# Nanobody variants against a cupin mannose-6-phosphate isomerase

The target was a cupin-superfamily mannose-6-phosphate isomerase from Actinomycetota.

Target sequence: MSTESSIELIEQDTLPGADFEGYLHGSTVSVMFERFDRDGVGPRLHRHPYTETFVLRSGRALFRVGDDEVVAVGGQILVAPAGTPHKFTVIGPEVYEALHVHANDRFVTEWLE

Starting nanobody, numbered sequentially along the chain: QLQLVETGGGLVKPGGSLRLSCVVSGFLRSNFGMAWVRQAPGKELEWVSDINYGSGNTYYADSVKGRFTISTDNAKNTLYLQMSSLKPEDTAVYYCARAKKRMPDVYDNWGQGTQVTVSS

A model of the two together, with the target as the first chain:
């Protein structure tokens, strides 16, 4: 017997660590809501067993994805395919704001550095 | 909007003490970490101390262990760094920063910093 479905409406400010993990909310994707306000910051080299899609809202960052390097800016979307080593470094002075969408219902990260 | 504001810096003699404060506004505090990071003149950023608000675990760089204490007052949304037995090599701009739980050693948001000068 199926149960009645309901809408999930969530206030972003209540999310732990500004992170949305889909398995806690009936979703199949996970999102990091990123806001970096300092030049030169970013994660060490890593990869995921799924695709990560970077939806840039403002600012800029240098991305390394596999053997490629690119500067991405607000208004652009960048895709790191599953299993592909990647990292990014924020380029100031503009604040970097982006949604980092993980094609999985929870975060799984293999750190390579 | 997330904002971090440091206060409490100043000029102090060797062996003295200072307490730095960082007022935090605009975010949910559970499951975040907060840190003090410093930059001495002409030097790279140096991590000083971390605290995880959720677990309360604290960590210190070897250079400050036993002399500095990190703490929080959740009712005031304030992070503290109690510094004692200060040395000239502690002279730096001190920043508070919010740690990314899922990105080790990455701080996404930073204060503007407060100057600490240890000099005779």
């Amino acid at each position: 017997m199926s149960t009645e479905s309901s809408i999930e409406l969530i206030e972003q400010d209540t999310l732990p660590g500004a992170d949305f993990e889909g398995y806690l909310h009936g979703s199949t994707v996970s999102v990091m809501f990123e806001r970096f306000d300092r030049d030169g910051v970013g994660p060490r080299l890593h990869r995921h067993p799924y695709t990560e899609t970077f939806v840039l809202r403002s600012g800029r960052a240098l991305f390394r994805v596999g053997d490629d390097e690119v500067v991405a800016v607000g208004g652009q979307i960048l895709v790191a395919p599953a299993g592909t080593p990647h990292k990014f470094t924020v380029i100031g002075p503009e604040v970097y704001e982006a949604l980092h969408v993980h094609a999985n219902d929870r975060f799984v990260t293999e750190w390579l550095e | 909007q997330l904002q971090l504001v440091e206060t409490g810096g100043g000029l102090v003699k060797p062996g003295g003490s200072l307490r730095l404060s960082c007022v935090v506004s605009g975010f949910l505090r559970s499951n975040f970490g907060m840190a003090w990071v410093r930059q001495a003149p002409g030097k790279e950023l140096e991590w000083v101390s971390d605290i995880n608000y959720g677990s309360g675990n604290t960590y210190y760089a070897d250079s400050v262990k036993g002399r500095f204490t990190i703490s929080t007052d959740n009712a005031k949304n304030t992070l503290y760094l109690q510094m004692s037995s200060l040395k000239p090599e502690d002279t730096a701009v001190y920043y508070c920063a919010r740690a990314k739980k899922r990105m080790p050693d990455v701080y996404d948001n930073w204060g503007q910093g407060t100057q600490v000068t240890v000099s005779s």

All structures and binding effects described here were computed by a structure prediction model, and none was measured experimentally.

## CDR1 and CDR3 at the target's loops and strands

The first design changed binder leucine 28 to aspartate and phenylalanine 32 to methionine, both in CDR1. Leu28 had no consistent partner, while Phe32 rested on target Gly17. Predicted affinity was much lower, and no reliable binding geometry emerged. Loss of a flat ring against the glycine may have contributed, although the mutations were not separated.

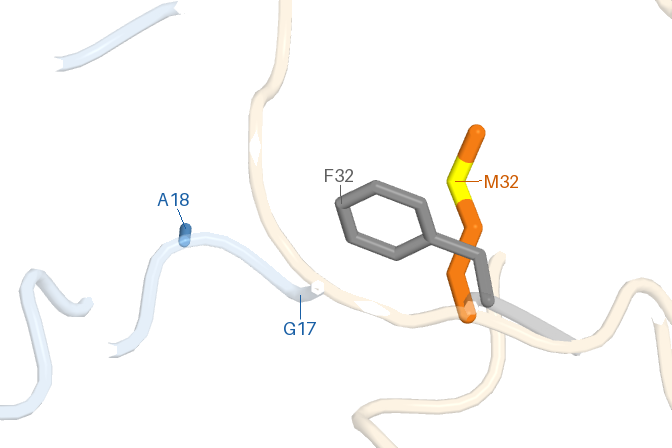
Phenylalanine 32 to methionine, overlaid on the starting pose near target Gly17 and Ala18, with the old side chain gray, the new one orange and target residues blue. Each close-up shows one of several predicted models, with close polar atoms joined by dashes; only those that persist from model to model count as bonds in the text.

In CDR3, the next design changed aspartate 105 to proline, valine 106 to threonine and aspartate 108 to serine. Asp105 had formed a salt bridge with target Arg44, and Val106 had touched target Phe36 and Gly42. Asp108, close to the like charge of target Glu34, had contacted target Phe36 and the Asp37 backbone. The calculation strongly disfavored the combination and could not place it with confidence. Losing an ion pair while adding polarity beside an aromatic ring probably outweighed any relief of repulsion.

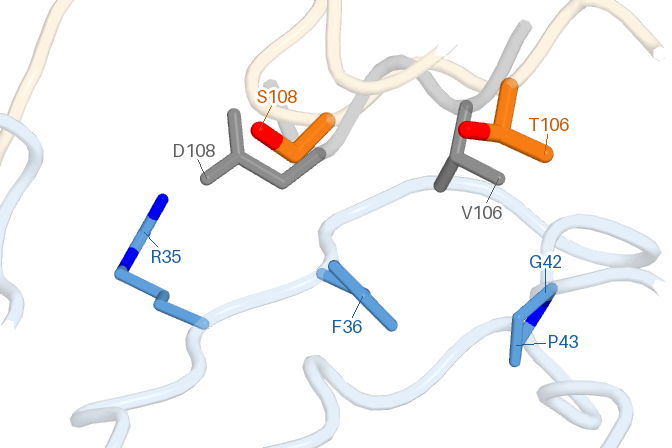
Aspartate 108 to serine and valine 106 to threonine, overlaid on the starting pose near target Arg35, Phe36, Gly42 and Pro43.

Another design changed binder phenylalanine 32 to tyrosine, arginine 102 to phenylalanine and asparagine 109 to tyrosine. Phe32 had covered target Gly17, and Arg102 had paired with target Asp19 and Glu21 while lying against target Met32 and Phe107. Asn109 had hydrogen-bonded to target Arg35 and touched Asp37. The modelled interaction became far weaker, and the pose was too uncertain to implicate any one mutation.

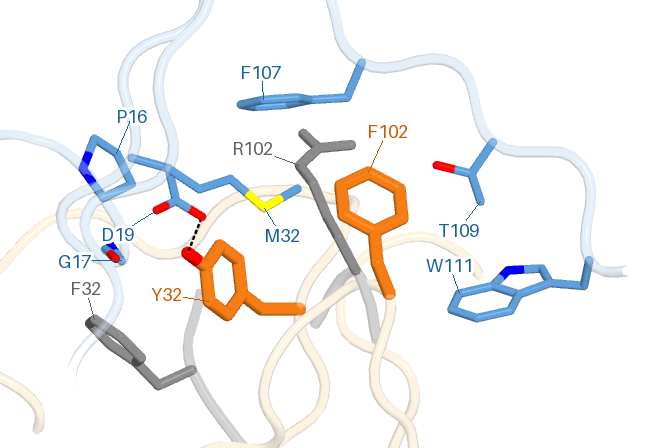
Arginine 102 to phenylalanine and phenylalanine 32 to tyrosine, with target residues including Gly17, Asp19, Met32 and Phe107.

Leucine 28 to threonine was then paired with arginine 102 to phenylalanine, replacing an unengaged CDR1 residue and the partner of target Asp19 and Glu21. Predicted affinity was much higher, and this design became the parent sequence. Thr28 hydrogen-bonded to target Asp13 through both backbone and side chain, while Phe102 lay against the arginine's former neighbors without the salt bridges. Binder Asn31 traded packing against target Pro16 for a bond to the Asp13 backbone, binder Tyr53 reached Pro16, and binder Lys100 paired with target Asp19. Better anchoring of CDR1 plausibly helped, with the lysine perhaps compensating for the missing arginine.

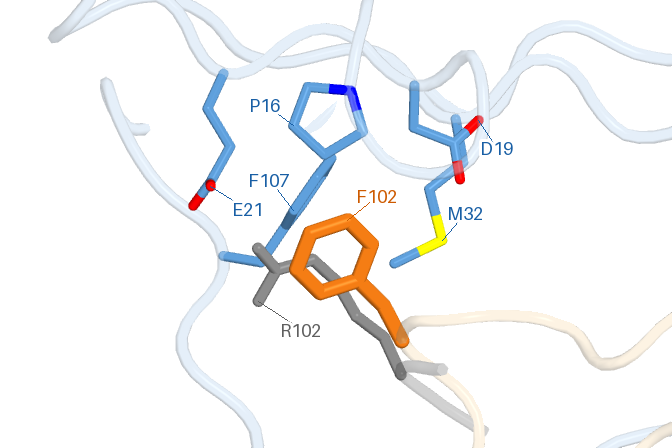
Arginine 102 to phenylalanine among target Pro16, Asp19, Glu21, Met32 and Phe107.

On this parent, a design changed asparagine 31 to valine and proline 104 to glycine. Asn31 had hydrogen-bonded to the backbone of target Asp13 and Gly17, and Pro104 had leaned on target Trp111. The pair was predicted to be highly deleterious, and no dependable complex resulted. Glycine may have cost both the tryptophan contact and the rigidity that proline gives a loop.

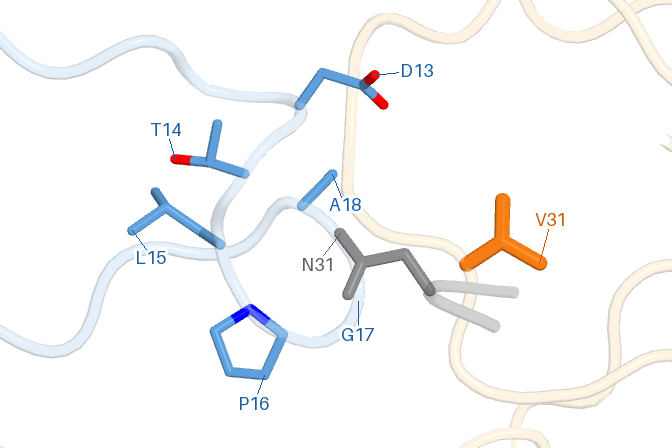
Asparagine 31 to valine, overlaid on the parent pose beside target Asp13 through Ala18.

The next mutations were lysine 100 to tyrosine and asparagine 109 to tyrosine. Lys100 had bridged target Asp19 and Glu34, while Asn109 had engaged target Arg35 and Asp37. Together they were predicted to diminish binding sharply, leaving the nanobody's placement uncertain. A neutral ring would presumably be a poor substitute for a positive charge between two carboxylates.

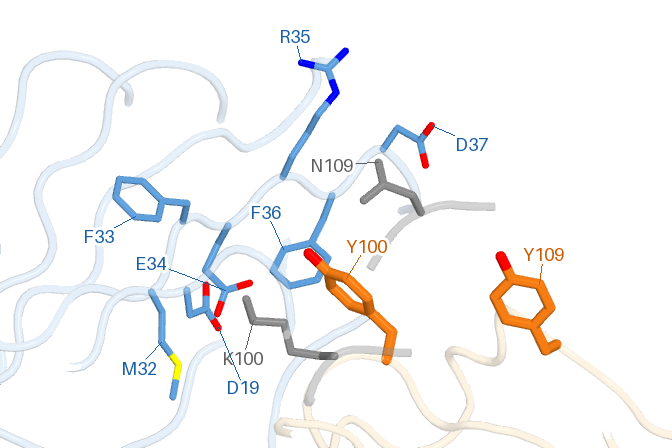
Lysine 100 to tyrosine and asparagine 109 to tyrosine, with target Asp19 and Met32 through Asp37.

## The Asp13–Glu21 loop and the surface around Phe36

A CDR1 design changed arginine 29 to leucine and asparagine 31 to valine. Arg29 had made no lasting contact, whereas Asn31 had bonded to the target backbone at Asp13 and Gly17. The modelled interaction became stronger, and both mutations entered the parent sequence. Val31 kept the backbone bond to Gly17 and settled against target Thr14 and Leu15, apparently exchanging a polar contact for packing. Leu29 remained unengaged, so contacts did not explain any contribution from it. The tolerance of valine here pointed to Gly104 as the likelier liability in the earlier pairing.

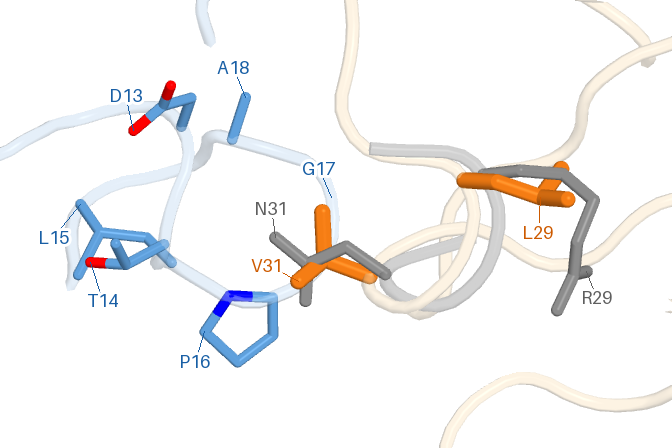
Asparagine 31 to valine and arginine 29 to leucine, with target Asp13 through Ala18.

Phenylalanine 102 to methionine was combined with aspartate 108 to tyrosine. Phe102 had contacted target Asp19, Glu21, Met32 and Phe107, and Asp108 had lain against target Phe36 with a backbone bond to Asp37. Predicted affinity fell steeply, with no well-defined pose. A bulky ring at binder position 108 may have obstructed the close approach of the two backbones.

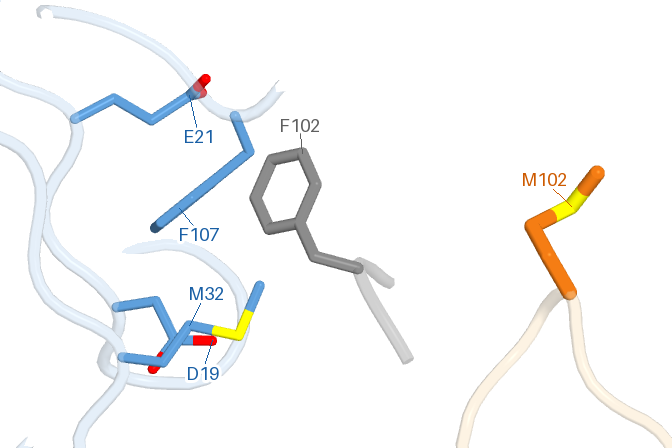
Phenylalanine 102 to methionine, overlaid on the parent pose among target Asp19, Glu21, Met32 and Phe107.

The following design changed binder phenylalanine 32 to serine, aspartate 105 to glycine and asparagine 109 to tyrosine. Their respective target partners had been Gly17 and Ala18, Arg44, and Arg35 and Asp37. This set was heavily disfavored by the calculation, which settled on no trustworthy arrangement. With separate patches altered at once, the cause remained unresolved.

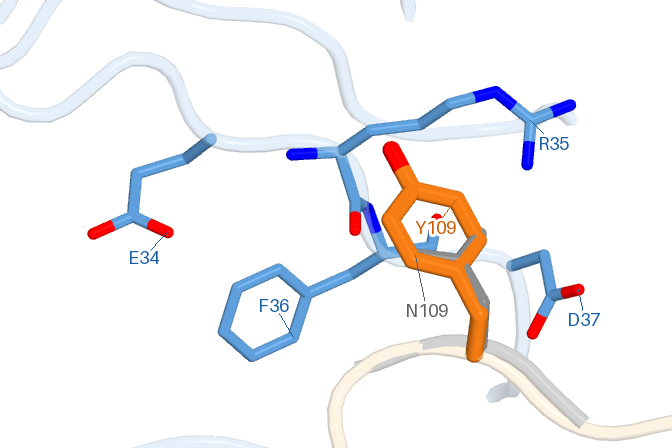
Asparagine 109 to tyrosine, overlaid on the parent pose beside target Glu34 through Asp37.

Next came valine 31 to asparagine, lysine 101 to leucine and phenylalanine 102 to arginine. Val31 had touched target Thr14, Leu15 and Gly17, Lys101 had lacked a stable partner, and Phe102 had lain against target Asp19, Glu21, Met32 and Phe107. The design was predicted to boost binding and became the parent sequence. Leu101 covered target Pro16 and Gly17, while Asn31 bonded to the backbone of target Asp13 and Leu15. Arg102 recovered its salt bridges, retained the nonpolar contacts and bonded to the Pro16 backbone. Added packing and charge pairing along the same target loop probably acted together.

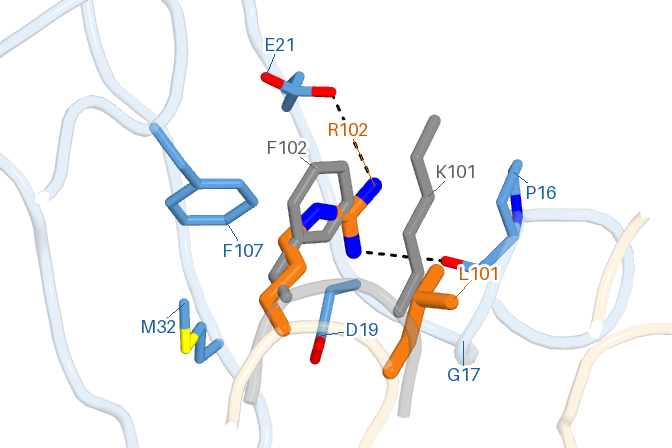
Phenylalanine 102 to arginine and lysine 101 to leucine, with target Pro16, Gly17, Asp19, Glu21, Met32 and Phe107.

## The Glu34–Asp37 segment and the neighboring acidic loop

A further design changed threonine 28 to isoleucine and asparagine 109 to tyrosine, replacing the hydrogen-bond partners of target Asp13 and Arg35. The modelled interaction weakened greatly. Ile28, which has no hydroxyl, only grazed target Asp13 and Thr14, and Tyr109 rested on Arg35 without bonding to it. Binder Asp108 and Trp110 also lost their backbone hydrogen bonds with target Asp37, suggesting that the larger residue disturbed the fit at the end of CDR3.

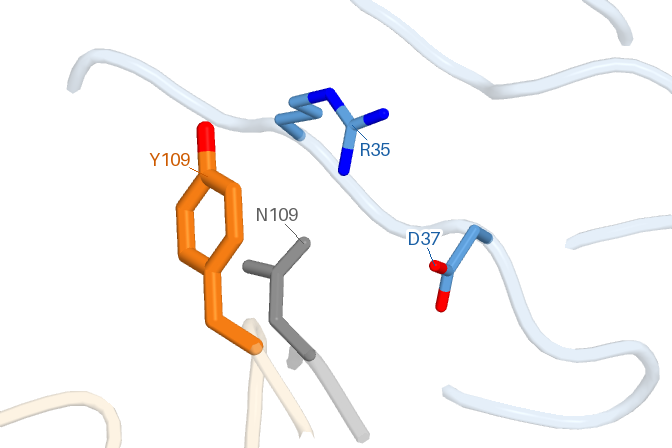
Asparagine 109 to tyrosine beside target Arg35 and Asp37.

Asparagine 31 to histidine was tested with arginine 102 to valine. Asn31 had bonded to the target loop's backbone, and Arg102 had reached target Pro16, Asp19, Glu21, Met32 and Phe107. Predicted affinity was far lower. His31 kept the bonds to target Asp13 and Gly17 but lost the one to Leu15, while Val102 retained only target Met32 and Phe107. Valine was probably too short to fill a site that had accommodated both arginine and phenylalanine.

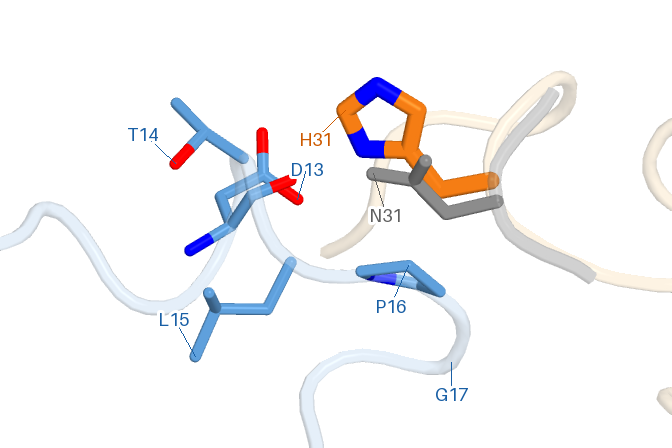
Asparagine 31 to histidine beside target Asp13 through Gly17.

Another design changed asparagine 31 to alanine and lysine 100 to histidine, altering the same loop contact and the salt bridges to target Asp19 and Glu34. It was predicted to be deleterious. Ala31 had no persistent contact, and His100 hydrogen-bonded to Glu34 and touched target Phe36 but formed neither salt bridge. Binder Phe32, Leu101 and Arg102 each lost a contact with the target loop, consistent with a general loosening there.

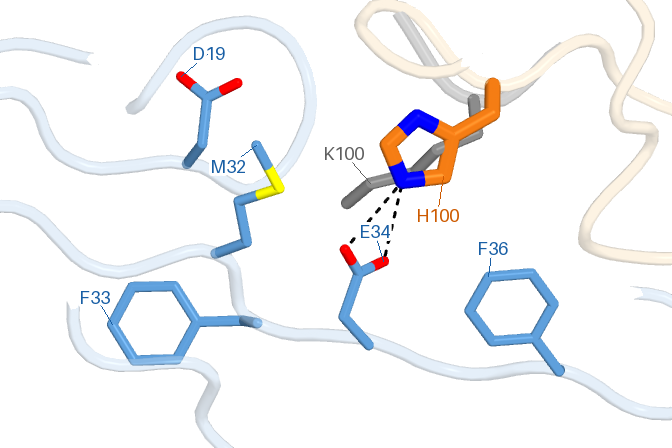
Lysine 100 to histidine among target Asp19, Met32, Phe33, Glu34 and Phe36.

Arginine 102 to phenylalanine was then joined with asparagine 109 to tyrosine, replacing the partners of target Asp19 and Glu21 and of target Arg35. The calculation disfavored this design by a wide margin. Phe102 preserved packing without salt bridges, and Tyr109 merely lay against Arg35. Binder Met103 lost target Phe36, and binder Asp108 lost its backbone bond to target Asp37. Because earlier parents had carried Phe102, tyrosine seemed the larger liability.

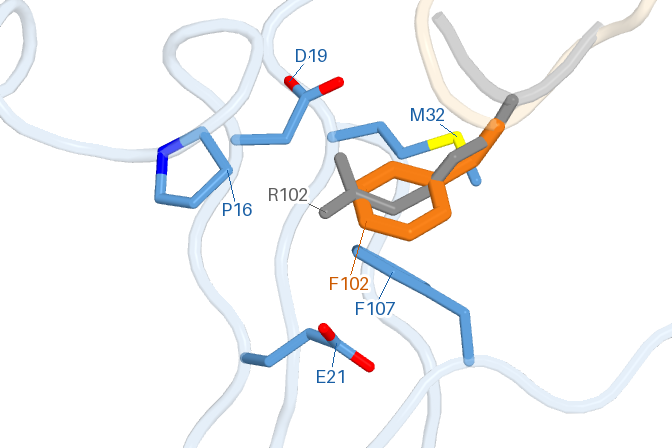
Arginine 102 to phenylalanine, with target Pro16, Asp19, Glu21, Met32 and Phe107.

The next design changed binder asparagine 31 to phenylalanine and tyrosine 107 to tryptophan. Asn31 had bonded to target Asp13, Leu15 and Gly17, whereas Tyr107 had only brushed target Val41. The pair was predicted to be roughly neutral, and the parent sequence was retained. Phe31 lay along target Thr14, Leu15 and Pro16 and kept the Gly17 backbone bond, so packing may have offset the lost hydrogen bonds. Trp107 remained peripheral.

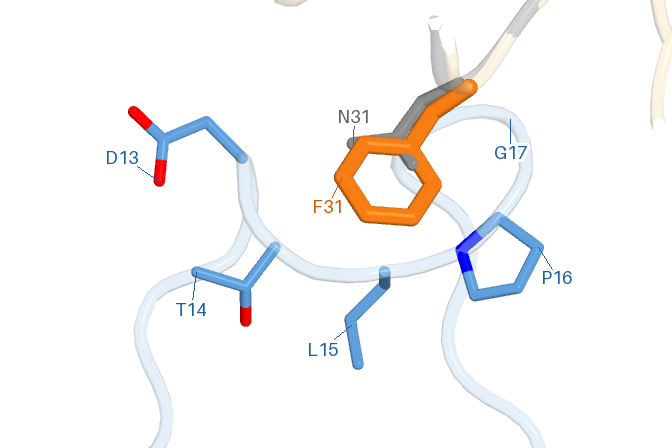
Asparagine 31 to phenylalanine beside target Asp13 through Gly17.

Arginine 102 to tyrosine was paired with asparagine 109 to tyrosine, again altering the contacts with target Asp19, Glu21 and Arg35. The modelled interaction became weaker. Tyr109 once more lacked the bonds to Arg35, and binder Asp108 lost its bond to target Asp37. Tyr102 packed as phenylalanine had but also hydrogen-bonded to Glu21, which may explain why the penalty was smaller than in the otherwise identical Phe102 design.

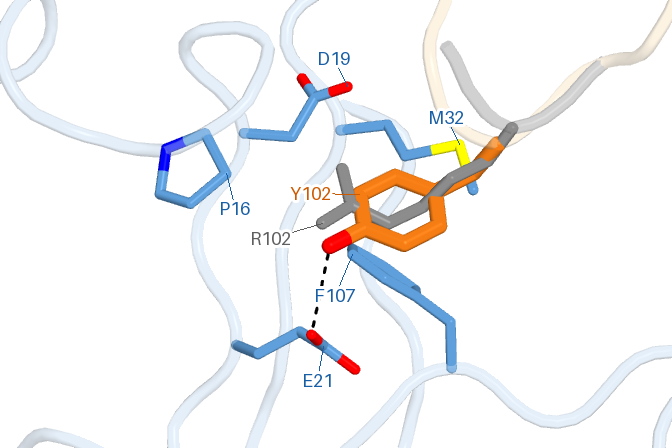
Arginine 102 to tyrosine among target Pro16, Asp19, Glu21, Met32 and Phe107.

A design spanning all three CDRs changed threonine 28 to aspartate, tyrosine 53 to methionine and aspartate 108 to asparagine. Thr28 had bonded to target Asp13, Tyr53 had touched target Pro16, and Asp108 had engaged target Phe36 and Asp37. These mutations were predicted to diminish binding severely. Neither Asp28 nor Met53 held a contact, and binder Asn31 lost its bonds to target Asp13 and Gly17. Asn108 kept the aspartate's contacts and added a bond to the target Arg35 backbone. The damage therefore probably arose around CDR1 and CDR2, perhaps partly through repulsion between binder Asp28 and target Asp13.

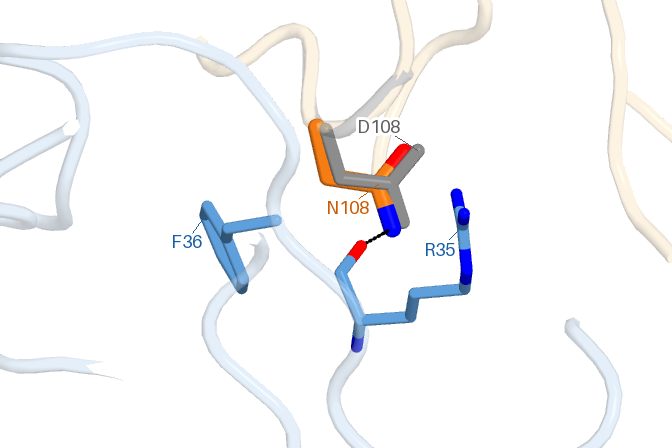
Aspartate 108 to asparagine beside target Arg35 and Phe36.

## The interface as a whole

The best design differed from the start by leucine 28 to threonine, arginine 29 to leucine and lysine 101 to leucine. Its predicted affinity was much higher, and its interface was modelled with confidence.

Final sequence: QLQLVETGGGLVKPGGSLRLSCVVSGFTLSNFGMAWVRQAPGKELEWVSDINYGSGNTYYADSVKGRFTISTDNAKNTLYLQMSSLKPEDTAVYYCARAKLRMPDVYDNWGQGTQVTVSS

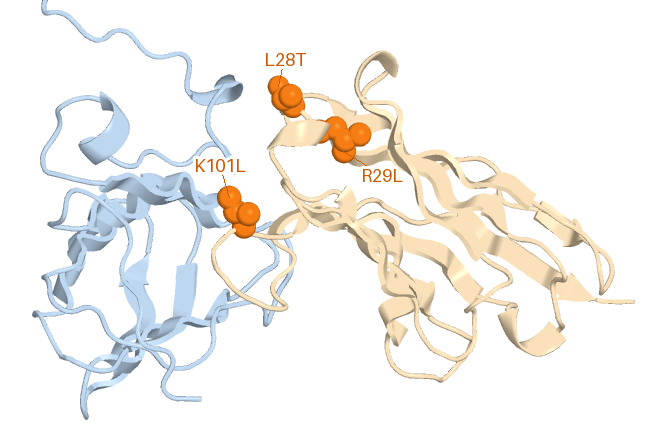
The final complex, with the target pale blue, the binder pale orange and the side chains that differ from the start as orange spheres.

Along the target's Asp13–Glu21 loop, the predictions favored designs with a small hydrogen-bonding threonine at binder position 28, aromatic rings at 32 and 53, and a nonpolar leucine at 101. Position 31 accepted asparagine, valine or phenylalanine in designs that kept its backbone bond to target Gly17. The favored designs also placed a positive lysine at 100, between target Asp19 and Glu34, and a large residue at 102, where arginine offered both packing and charge pairing.

On the remaining surface, the predictions favored retaining nonpolar binder Met103, Pro104 and Val106 against target Phe36, Phe88 and Trp111, along with the hydrogen bonds from binder Asp108, Asn109 and Trp110 to target Arg35 and Asp37. Every design with tyrosine at 109 was disfavored, as were those with aspartate at 28, a replacement for Phe32, Lys100, Asp105 or Asp108, valine or methionine at 102, or glycine at 104. Because these mutations always came in combination, each is a likely liability rather than an isolated cause.